The target is ORF86, a protein from Gammaproteobacteria, and the sequence used here may be just one domain of it.

Target sequence: MSSCRVFEGRRYEVIFGSDVQRNGVYLELSDRTDAVIEILAEVFFYDEVGKVVFNTYKEGIPFQLIHWLVESATKEGWPITWPEL

The site is built mainly from strands and their connecting loops. It offers acidic side chains (Asp19, Glu28, Glu42), basic ones (Arg22, Arg32), a hydrophobic stretch (Val36, Ile37, Ile39), and Gln21, Tyr26 and Tyr57.

The binder is a 117-residue nanobody, numbered sequentially along its chain rather than by an antibody scheme.

Starting sequence: QVQLQESGGGLVQPGGSLRLSCAASGSISSNYYAGWYRQAPGKQREPVAISLRNGETSYAEPVKGRFTISRDNAQNKVYLQMNSLKPEDTAVYYCWLFMPGVGSPSWGQGTQVTVSS

Folding the sequences together gives this model.
């Protein structure tokens, strides 16, 4: 599962995957413009605890790409456990 | 912390083949990115190949069709099969490994590849 966008002349993808060792699933943002792919960020959902974390691997990621990654994660409908107030 | 050790470098004639191996030790998941960089004398270190955590691979343009990255998650090893070697492939080859959610990438010490007649 993946989706693509072009932003400011560069090609990006968001890819869904699973990580059995962390017991969760992720959406991964990559820059695919150049021959060797660059990994920018991930949103990771720990499904047993209902926690979502955001990991960045590059500085200076345009906000529009971060928004797209977060929006994509929202569409997955993960059952996030919110702390009580 | 993950420690990496490359092997399989050496001297080879143009048109020959080598298989580089990178052994990872320490605490490692199967959900990691791995890759190879190289550095020729007087040049900057450059990416050669990457293996994404979903198994997808990508290659620098000068090596496409000649080099193949692969990995064996059961043995915590990453390989670079290098075919049709050319003198311009002469460099120190470094493996690297990166686990999502863990700090900086780990790098090996490098293995020399020399292609000359």
């Amino acid at each position: 599962m993946s989706s693509c966008r072009v932003f400011e002349g560069r090609r990006y993808e968001v890819i869904f995957g699973s990580d059995v060792q962390r017991n969760g699933v992720y959406l991964e943002l990559s820059d695919r413009t150049d021959a060797v792919i660059e990994i920018l960020a991930e949103v990771f959902f720990y499904d047993e605890v209902g926690k979502v974390v955001f990991n960045t691997y590059k500085e200076g990621i345009p906000f529009q790409l971060i928004h797209w990654l977060v929006e994509s994660a929202t569409k997955e409908g993960w059952p996030i456990t919110w702390p009580e107030l | 912390q993950v420690q990496l050790q490359e092997s399989g470098g050496g001297l080879v004639q143009p048109g020959g083949s080598l298989r580089l191996s990178c052994a990872a030790s320490g605490s490692i998941s199967s959900n990691y990115y791995a890759g190879w960089y190289r550095q020729a004398p007087g040049k900057q270190r450059e990416p050669v190949a990457i293996s994404l955590r979903n198994g997808e691979t990508s290659y620098a343009e000068p090596v496409k069709g000649r080099f193949t990255i692969s990995r064996d998650n059961a043995q915590n090893k990453v390989y670079l099969q290098m075919n049709s070697l050319k003198p311009e492939d002469t460099a120190v080859y470094y493996c690297w490994l990166f686990m999502p959610g863990v700090g900086s990438p780990s790098w090996g010490q490098g293995t020399q590849v020399t292609v000359s007649s």

Every structure and outcome here is a computed view of the interface, not an experimental measurement. Each mutant is compared with the parent sequence, meaning the best design up to that point.

## Mutant 1: positions 29, 52 and 100

Ser29His (CDR1), Leu52Val (CDR2) and Pro100Asn (CDR3) send predicted affinity sharply down. In the parent, Ser29 rests against target Gln21, Leu52 covers target Ile37 and Ile39, and Pro100 grazes target Arg22, Glu42 and Tyr57. The mutant cannot be placed reliably. Lost hydrophobic cover or a looser CDR3 could contribute, but the changes cannot be separated.

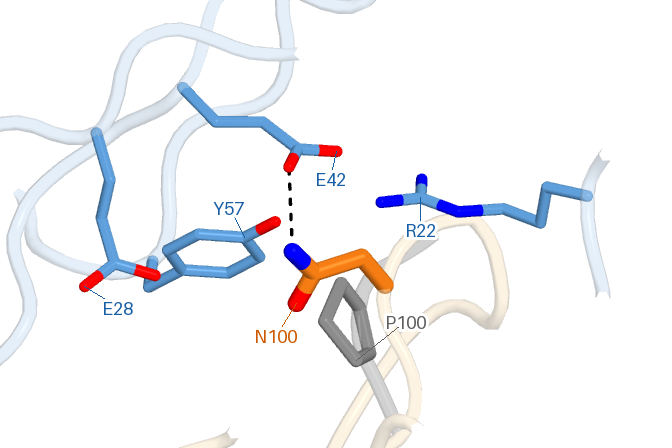
Pro100Asn near target Arg22, Glu28, Glu42 and Tyr57, with the old side chain gray, the new one orange and target residues blue. Only one of the repeated predictions is pictured each time, with dashes for its possible hydrogen bonds; the text follows the consensus of the predictions, so the two can differ.

## Mutant 2: positions 53, 58 and 98

The form with Arg53His and Ser58Tyr (CDR2) plus Phe98Tyr (CDR3) is predicted to grip far less tightly. The parent's Arg53 forms salt bridges with target Glu28 and Glu42, Ser58 hydrogen-bonds to the target backbone at Ile37, and Phe98 meets target Tyr57. No dependable binding mode emerges. Histidine, shorter and mostly neutral, is probably a poor partner for the glutamates.

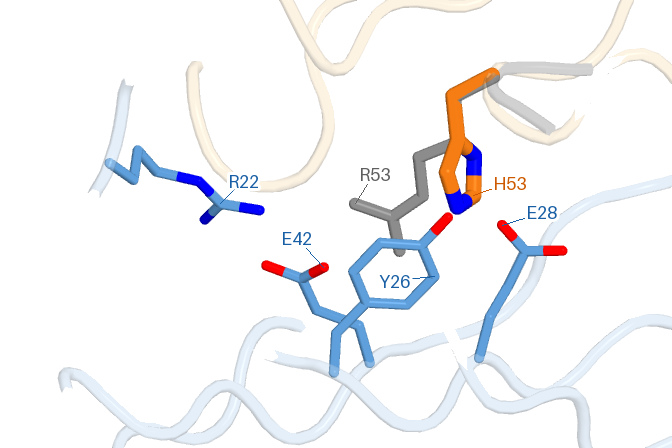
Arg53His overlaid on the parent's pose, with target Arg22, Tyr26, Glu28 and Glu42.

## Mutant 3: positions 58 and 102

For Ser58Asn (CDR2) with Val102Thr (CDR3), the computed call on binding is strongly unfavorable. The mutant's placement is uncertain. Val102 has no lasting target contact in the parent, so suspicion falls on position 58, where asparagine may not reproduce serine's short hydrogen bond to the backbone of target Ile37.

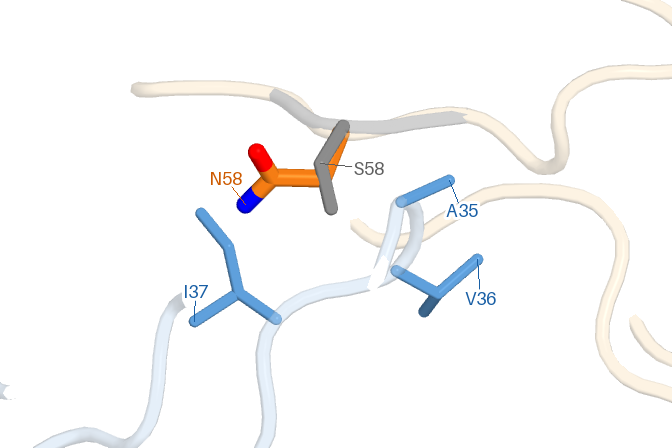
Ser58Asn overlaid on the parent's pose, with target Ala35, Val36 and Ile37.

## Mutant 4: position 29

The Ser29Gly mutant (CDR1) looks like a better binder than the parent in the prediction. Serine lies against target Gln21, whereas glycine only brushes it, so contacts do not explain the gain. Glycine's backbone freedom may let the loop settle more comfortably. This mutant becomes the parent sequence.

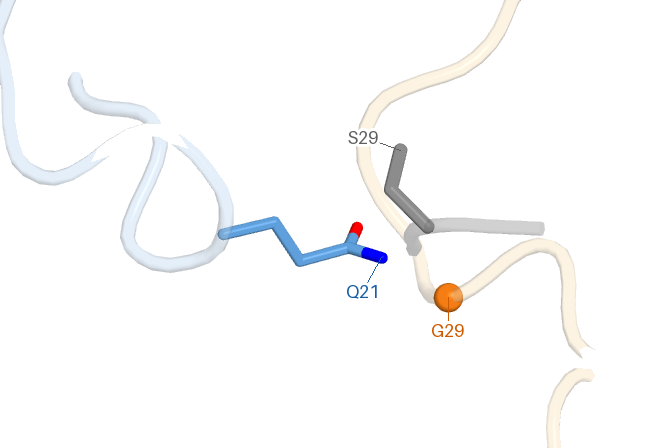
Ser29Gly beside target Gln21.

## Mutant 5: position 53

Put simply, Arg53Gln (CDR2) is expected to make the binder stick less tightly. Glutamine keeps the contact with target Tyr26 but loses the salt bridges to target Glu28 and Glu42. It also removes a positive charge from beside target Arg22, yet that relief apparently falls short of the cost. This lone change argues that the charge pairing matters.

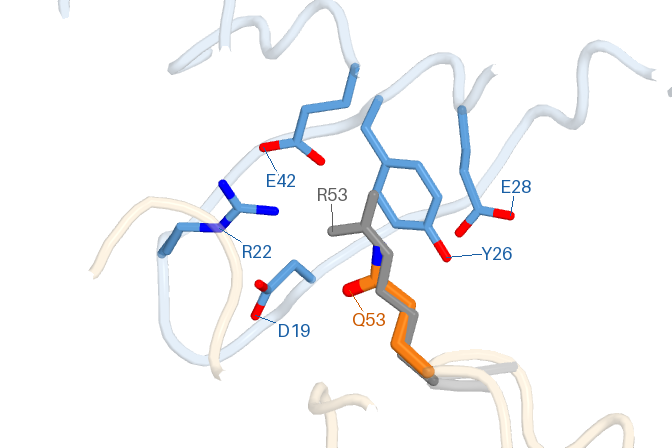
Arg53Gln among target Asp19, Arg22, Tyr26, Glu28 and Glu42.

## Mutant 6: positions 29, 31 and 32

With Gly29Ser, Asn31Asp and Tyr32Leu, all in CDR1, predicted affinity goes down. Ser29 regains its contact with target Gln21, undoing the earlier favorable change. Asn31 hydrogen-bonds to target Asp19, while Asp31 bonds to the backbone of target Val20 and Gln21 and sets its negative charge beside Asp19. Repulsion may add to the cost of the reversion. Neither residue at position 32 engages the target steadily.

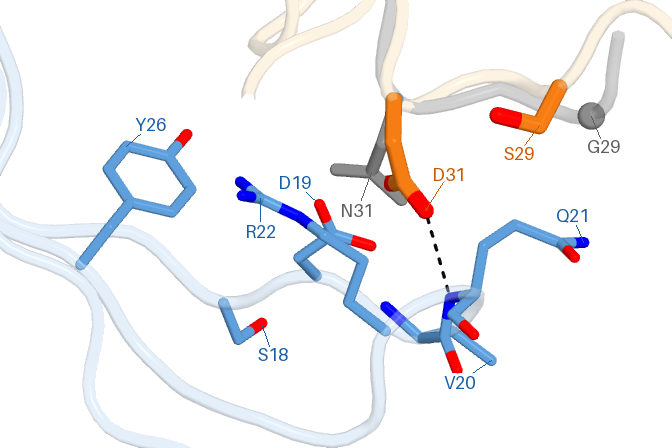
Asn31Asp and Gly29Ser near target Ser18, Asp19, Val20 and Gln21.

## Mutant 7: positions 31, 50 and 56

The form carrying Asn31Ile (CDR1), Ile50Tyr and Glu56Tyr (CDR2) has a much weaker modelled grip. It finds no trustworthy position on the target. Isoleucine cannot supply Asn31's hydrogen bond to target Asp19, and tyrosine cannot supply Glu56's salt bridge to target Arg32. A ring replacing Ile50 may also crowd target Val36. Any of these could be responsible.

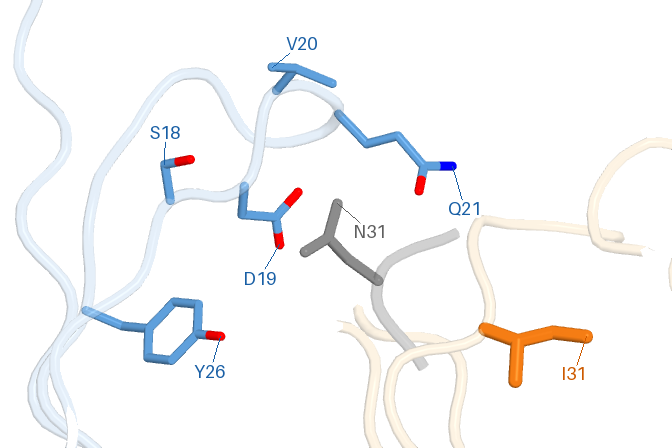
Asn31Ile overlaid on the parent's pose, with target Ser18, Asp19, Val20 and Gln21.

## Mutant 8: positions 50, 52 and 53

The predicted effect of Ile50Leu, Leu52His and Arg53His, all in CDR2, is strongly unfavorable. The complex is too uncertain to read new contacts from. The changes disturb both the hydrophobic cover over target Val36, Ile37 and Ile39 and the arginine paired with target Glu28 and Glu42, plausibly weakening neighboring anchors together.

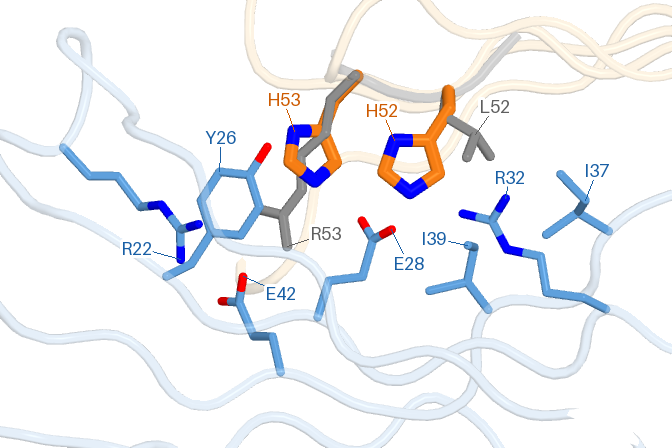
Leu52His and Arg53His overlaid on the parent's pose, with target Glu28, Ile37, Ile39 and Glu42.

## Mutant 9: positions 30 and 52

The mutant with Ser30Pro (CDR1) and Leu52Tyr (CDR2) is predicted to be neither better nor worse than the parent. Tyr52 retains leucine's contacts with target Ile37 and Ile39 and adds a hydrogen bond to the Ile37 backbone, while binder Arg53 gains one to target Tyr26. However, binder Ile50 loses target Val36, and Pro30 gives up serine's faint contact with target Gln21. Gains and losses may cancel, and the parent stays.

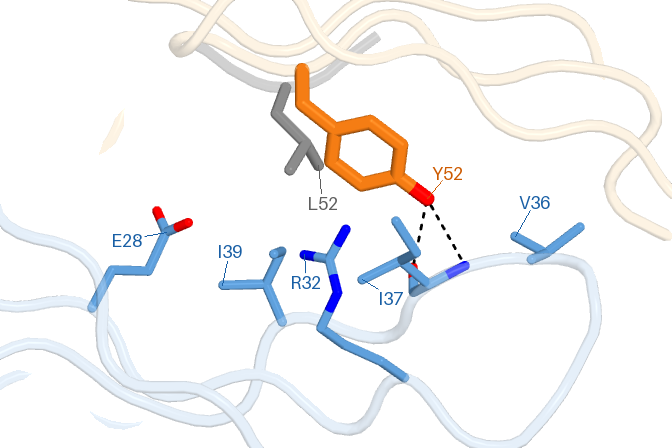
Leu52Tyr near target Val36, Ile37 and Ile39.

## Mutant 10: positions 28, 50 and 52

Together, Ile28Ala (CDR1), Ile50Leu and Leu52Val (CDR2) loosen the binder's predicted hold. Ala28 makes a backbone hydrogen bond to target Gln21, which isoleucine only skims. Position 50 shifts from target Val36 to Ile37, and Val52 hardly reaches the target Ile37 and Ile39 that leucine covers. Thinner hydrophobic contact probably outweighs the new bond.

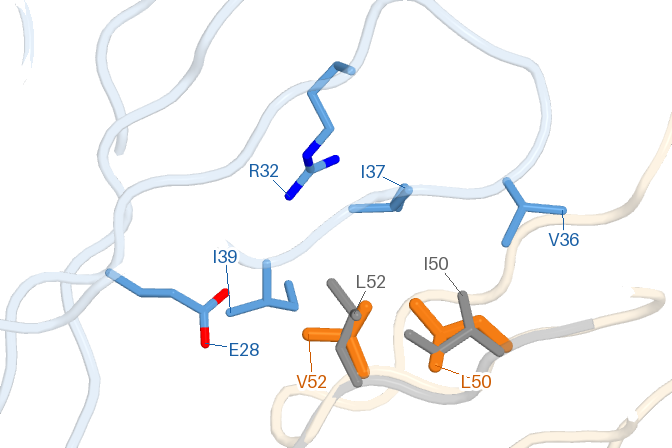
Leu52Val and Ile50Leu near target Val36, Ile37 and Ile39.

## Mutant 11: position 29

Gly29Lys (CDR1) leaves computed affinity about flat. Lysine leans on target Gln21 where glycine scarcely meets it. Binder Asn31 also picks up Gln21, and the backbone of binder Gly101 hydrogen-bonds to target Tyr57. The extra contacts bring no net gain, so Gly29 stays. Since a long side chain does about as well, small size alone cannot explain glycine's advantage over serine.

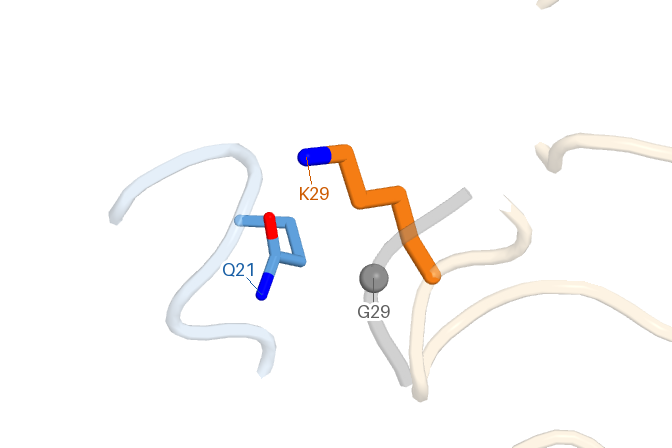
Gly29Lys beside target Gln21.

## Mutant 12: positions 50 and 52

The form with Ile50Val and Leu52Phe (CDR2) is expected to grip far less tightly. No reliable arrangement replaces the parent's contacts with target Val36, Ile37 and Ile39. Tyrosine is tolerated at position 52 in mutant 9, so ring size alone is an unlikely cause. The missing hydroxyl, the shorter residue at 50, or their combination may matter.

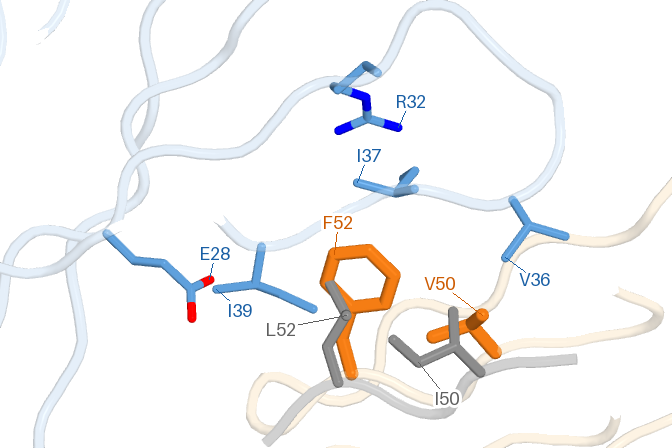
Leu52Phe and Ile50Val overlaid on the parent's pose, with target Val36, Ile37 and Ile39.

## Mutant 13: positions 28 and 101

Ile28Lys (CDR1) with Gly101Tyr (CDR3) draws an unfavorable binding prediction. Position 28 remains at the fringe of target Gln21. Gly101 lightly approaches target Arg22, Asn55 and Tyr57, whereas Tyr101 presses against Arg22, and binder Pro100 moves closer to target Glu42 and Tyr57. The added contacts do not account for the decline, though losing glycine could strain the loop.

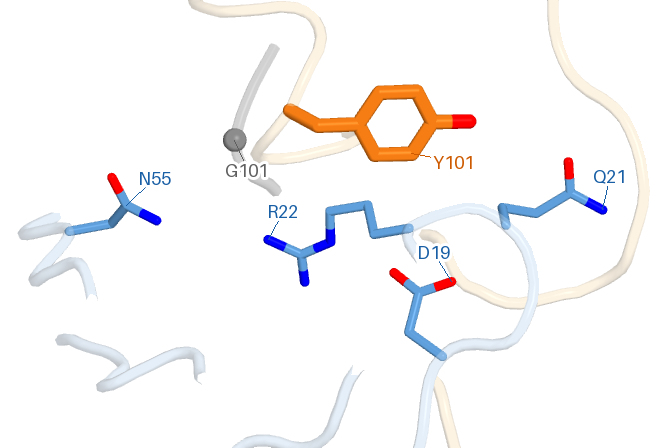
Gly101Tyr near target Asp19, Gln21, Arg22 and Asn55.

## Mutant 14: positions 59 and 101

The mutant with Tyr59Asp (CDR2) and Gly101His (CDR3) is modelled as a worse binder than the parent. Position 59 stays in marginal contact with target Ala35 and Val36. His101, like tyrosine before it, settles against target Arg22. The repeat suggests that this turn prefers glycine to a ring, although neither mutant tests that change alone.

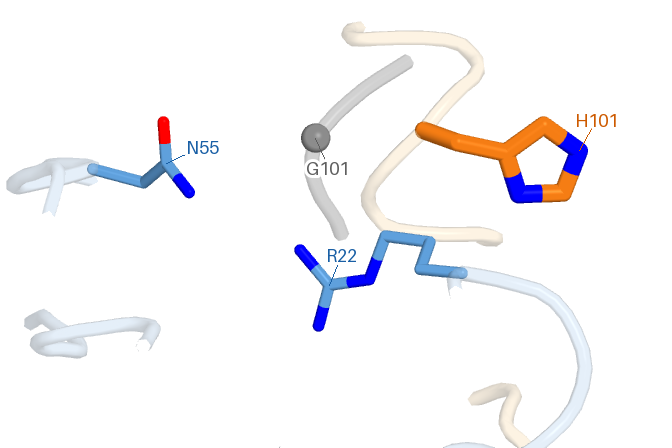
Gly101His near target Arg22 and Asn55.

## Mutant 15: positions 33 and 98

In short, Tyr33His (CDR1) and Phe98Leu (CDR3) are predicted to make the binder stick much more tightly. His33 keeps tyrosine's hydrogen bond to target Glu28 and its contact with target Ile39, with less bulk against Glu28. Leu98 holds target Tyr57, as phenylalanine does, and also reaches Ile39. Binder Glu56 now meets target Ile37, and the Gly101 backbone bonds to target Tyr57. Smaller side chains may allow a closer fit, though the credit cannot be divided. Both changes enter the parent sequence.

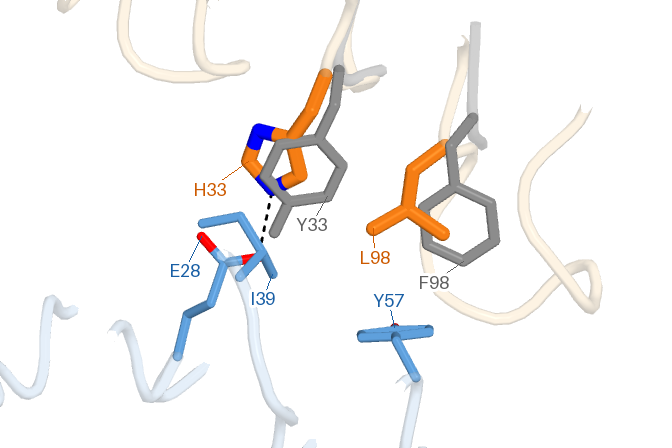
Tyr33His and Phe98Leu with target Glu28, Ile39 and Tyr57.

## Mutant 16: positions 53 and 58

With Arg53Asn and Ser58Arg (CDR2), predicted affinity falls steeply. The mutant has no convincing placement. Asparagine lacks the charge to pair with target Glu28 and Glu42. An arginine at 58 is probably too large for serine's niche by the backbone of target Ile37, and could be repelled by target Arg32.

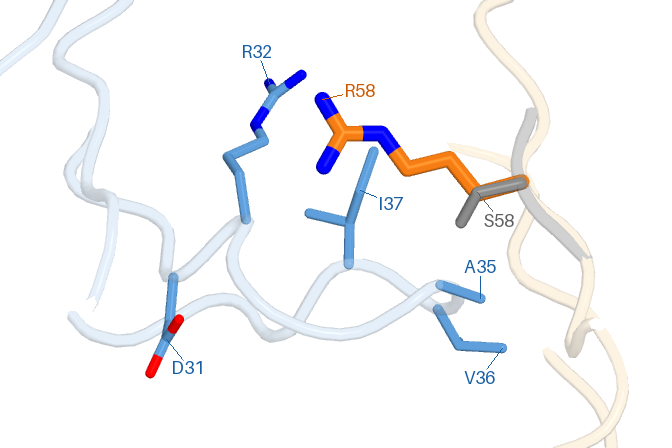
Ser58Arg overlaid on the parent's pose, with target Arg32, Ala35, Val36 and Ile37.

## Mutant 17: positions 50, 99 and 105

The form with Ile50Lys (CDR2), Met99Gln and Pro105His (CDR3) is predicted to grip more tightly. Lys50 preserves isoleucine's contact with target Val36 and adds a hydrogen bond to the target backbone at Ile37, a fitting use of a hydrocarbon stem with a polar tip. His105 bonds to the backbone of target Tyr57, where proline has no steady contact. Position 99 stays disengaged. Either new bond may help, and all three changes are kept.

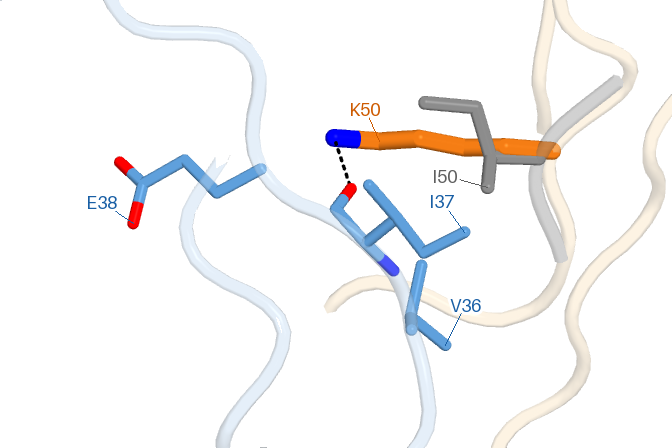
Ile50Lys beside target Val36, Ile37 and Glu38.

## The resulting design

Mutant 17 is the best design overall, carrying Ser29Gly, Tyr33His, Ile50Lys, Phe98Leu, Met99Gln and Pro105His. It is predicted to bind far better than the starting sequence, with a confidently modelled interface.

Final sequence: QVQLQESGGGLVQPGGSLRLSCAASGSIGSNYHAGWYRQAPGKQREPVAKSLRNGETSYAEPVKGRFTISRDNAQNKVYLQMNSLKPEDTAVYYCWLLQPGVGSHSWGQGTQVTVSS

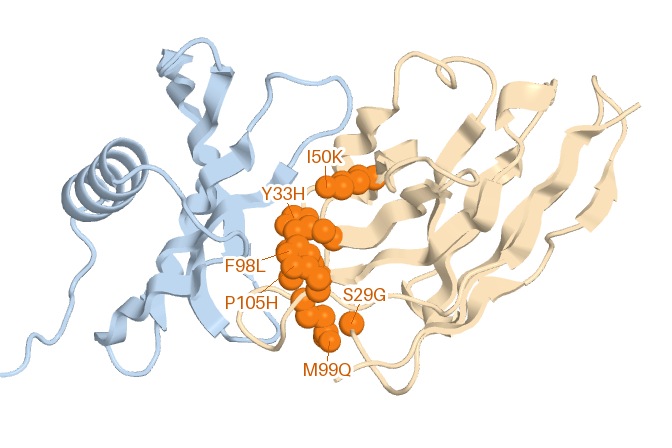
The final complex, with the target pale blue, the binder pale orange and side chains that differ from the start as orange spheres.

## What the predictions favor

In CDR2, the predictions favor charges matched to the target: Arg53 for target Glu28 and Glu42, and Glu56 for target Arg32. Along target Val36 to Ile39, they favor hydrophobic cover combined with hydrogen bonds to the backbone, supplied by Lys50, Leu52 and a small Ser58, with framework Pro47 alongside.

His33 and Leu98 are favored as a pair over the larger aromatics, spanning target Glu28, Ile39 and Tyr57. Gly101 and His105 add hydrogen bonds at Tyr57. In CDR1, a neutral hydrogen-bonding Asn31 suits target Asp19, and glycine or lysine does better than serine at 29.

The clearest thing to avoid is removing Arg53's charge. On weaker evidence from combined changes, the predictions also disfavor enlarging Ser58, shortening Leu52, placing an acid at 31 and putting a ring at 101. Extra contacts alone do not reliably improve predicted binding.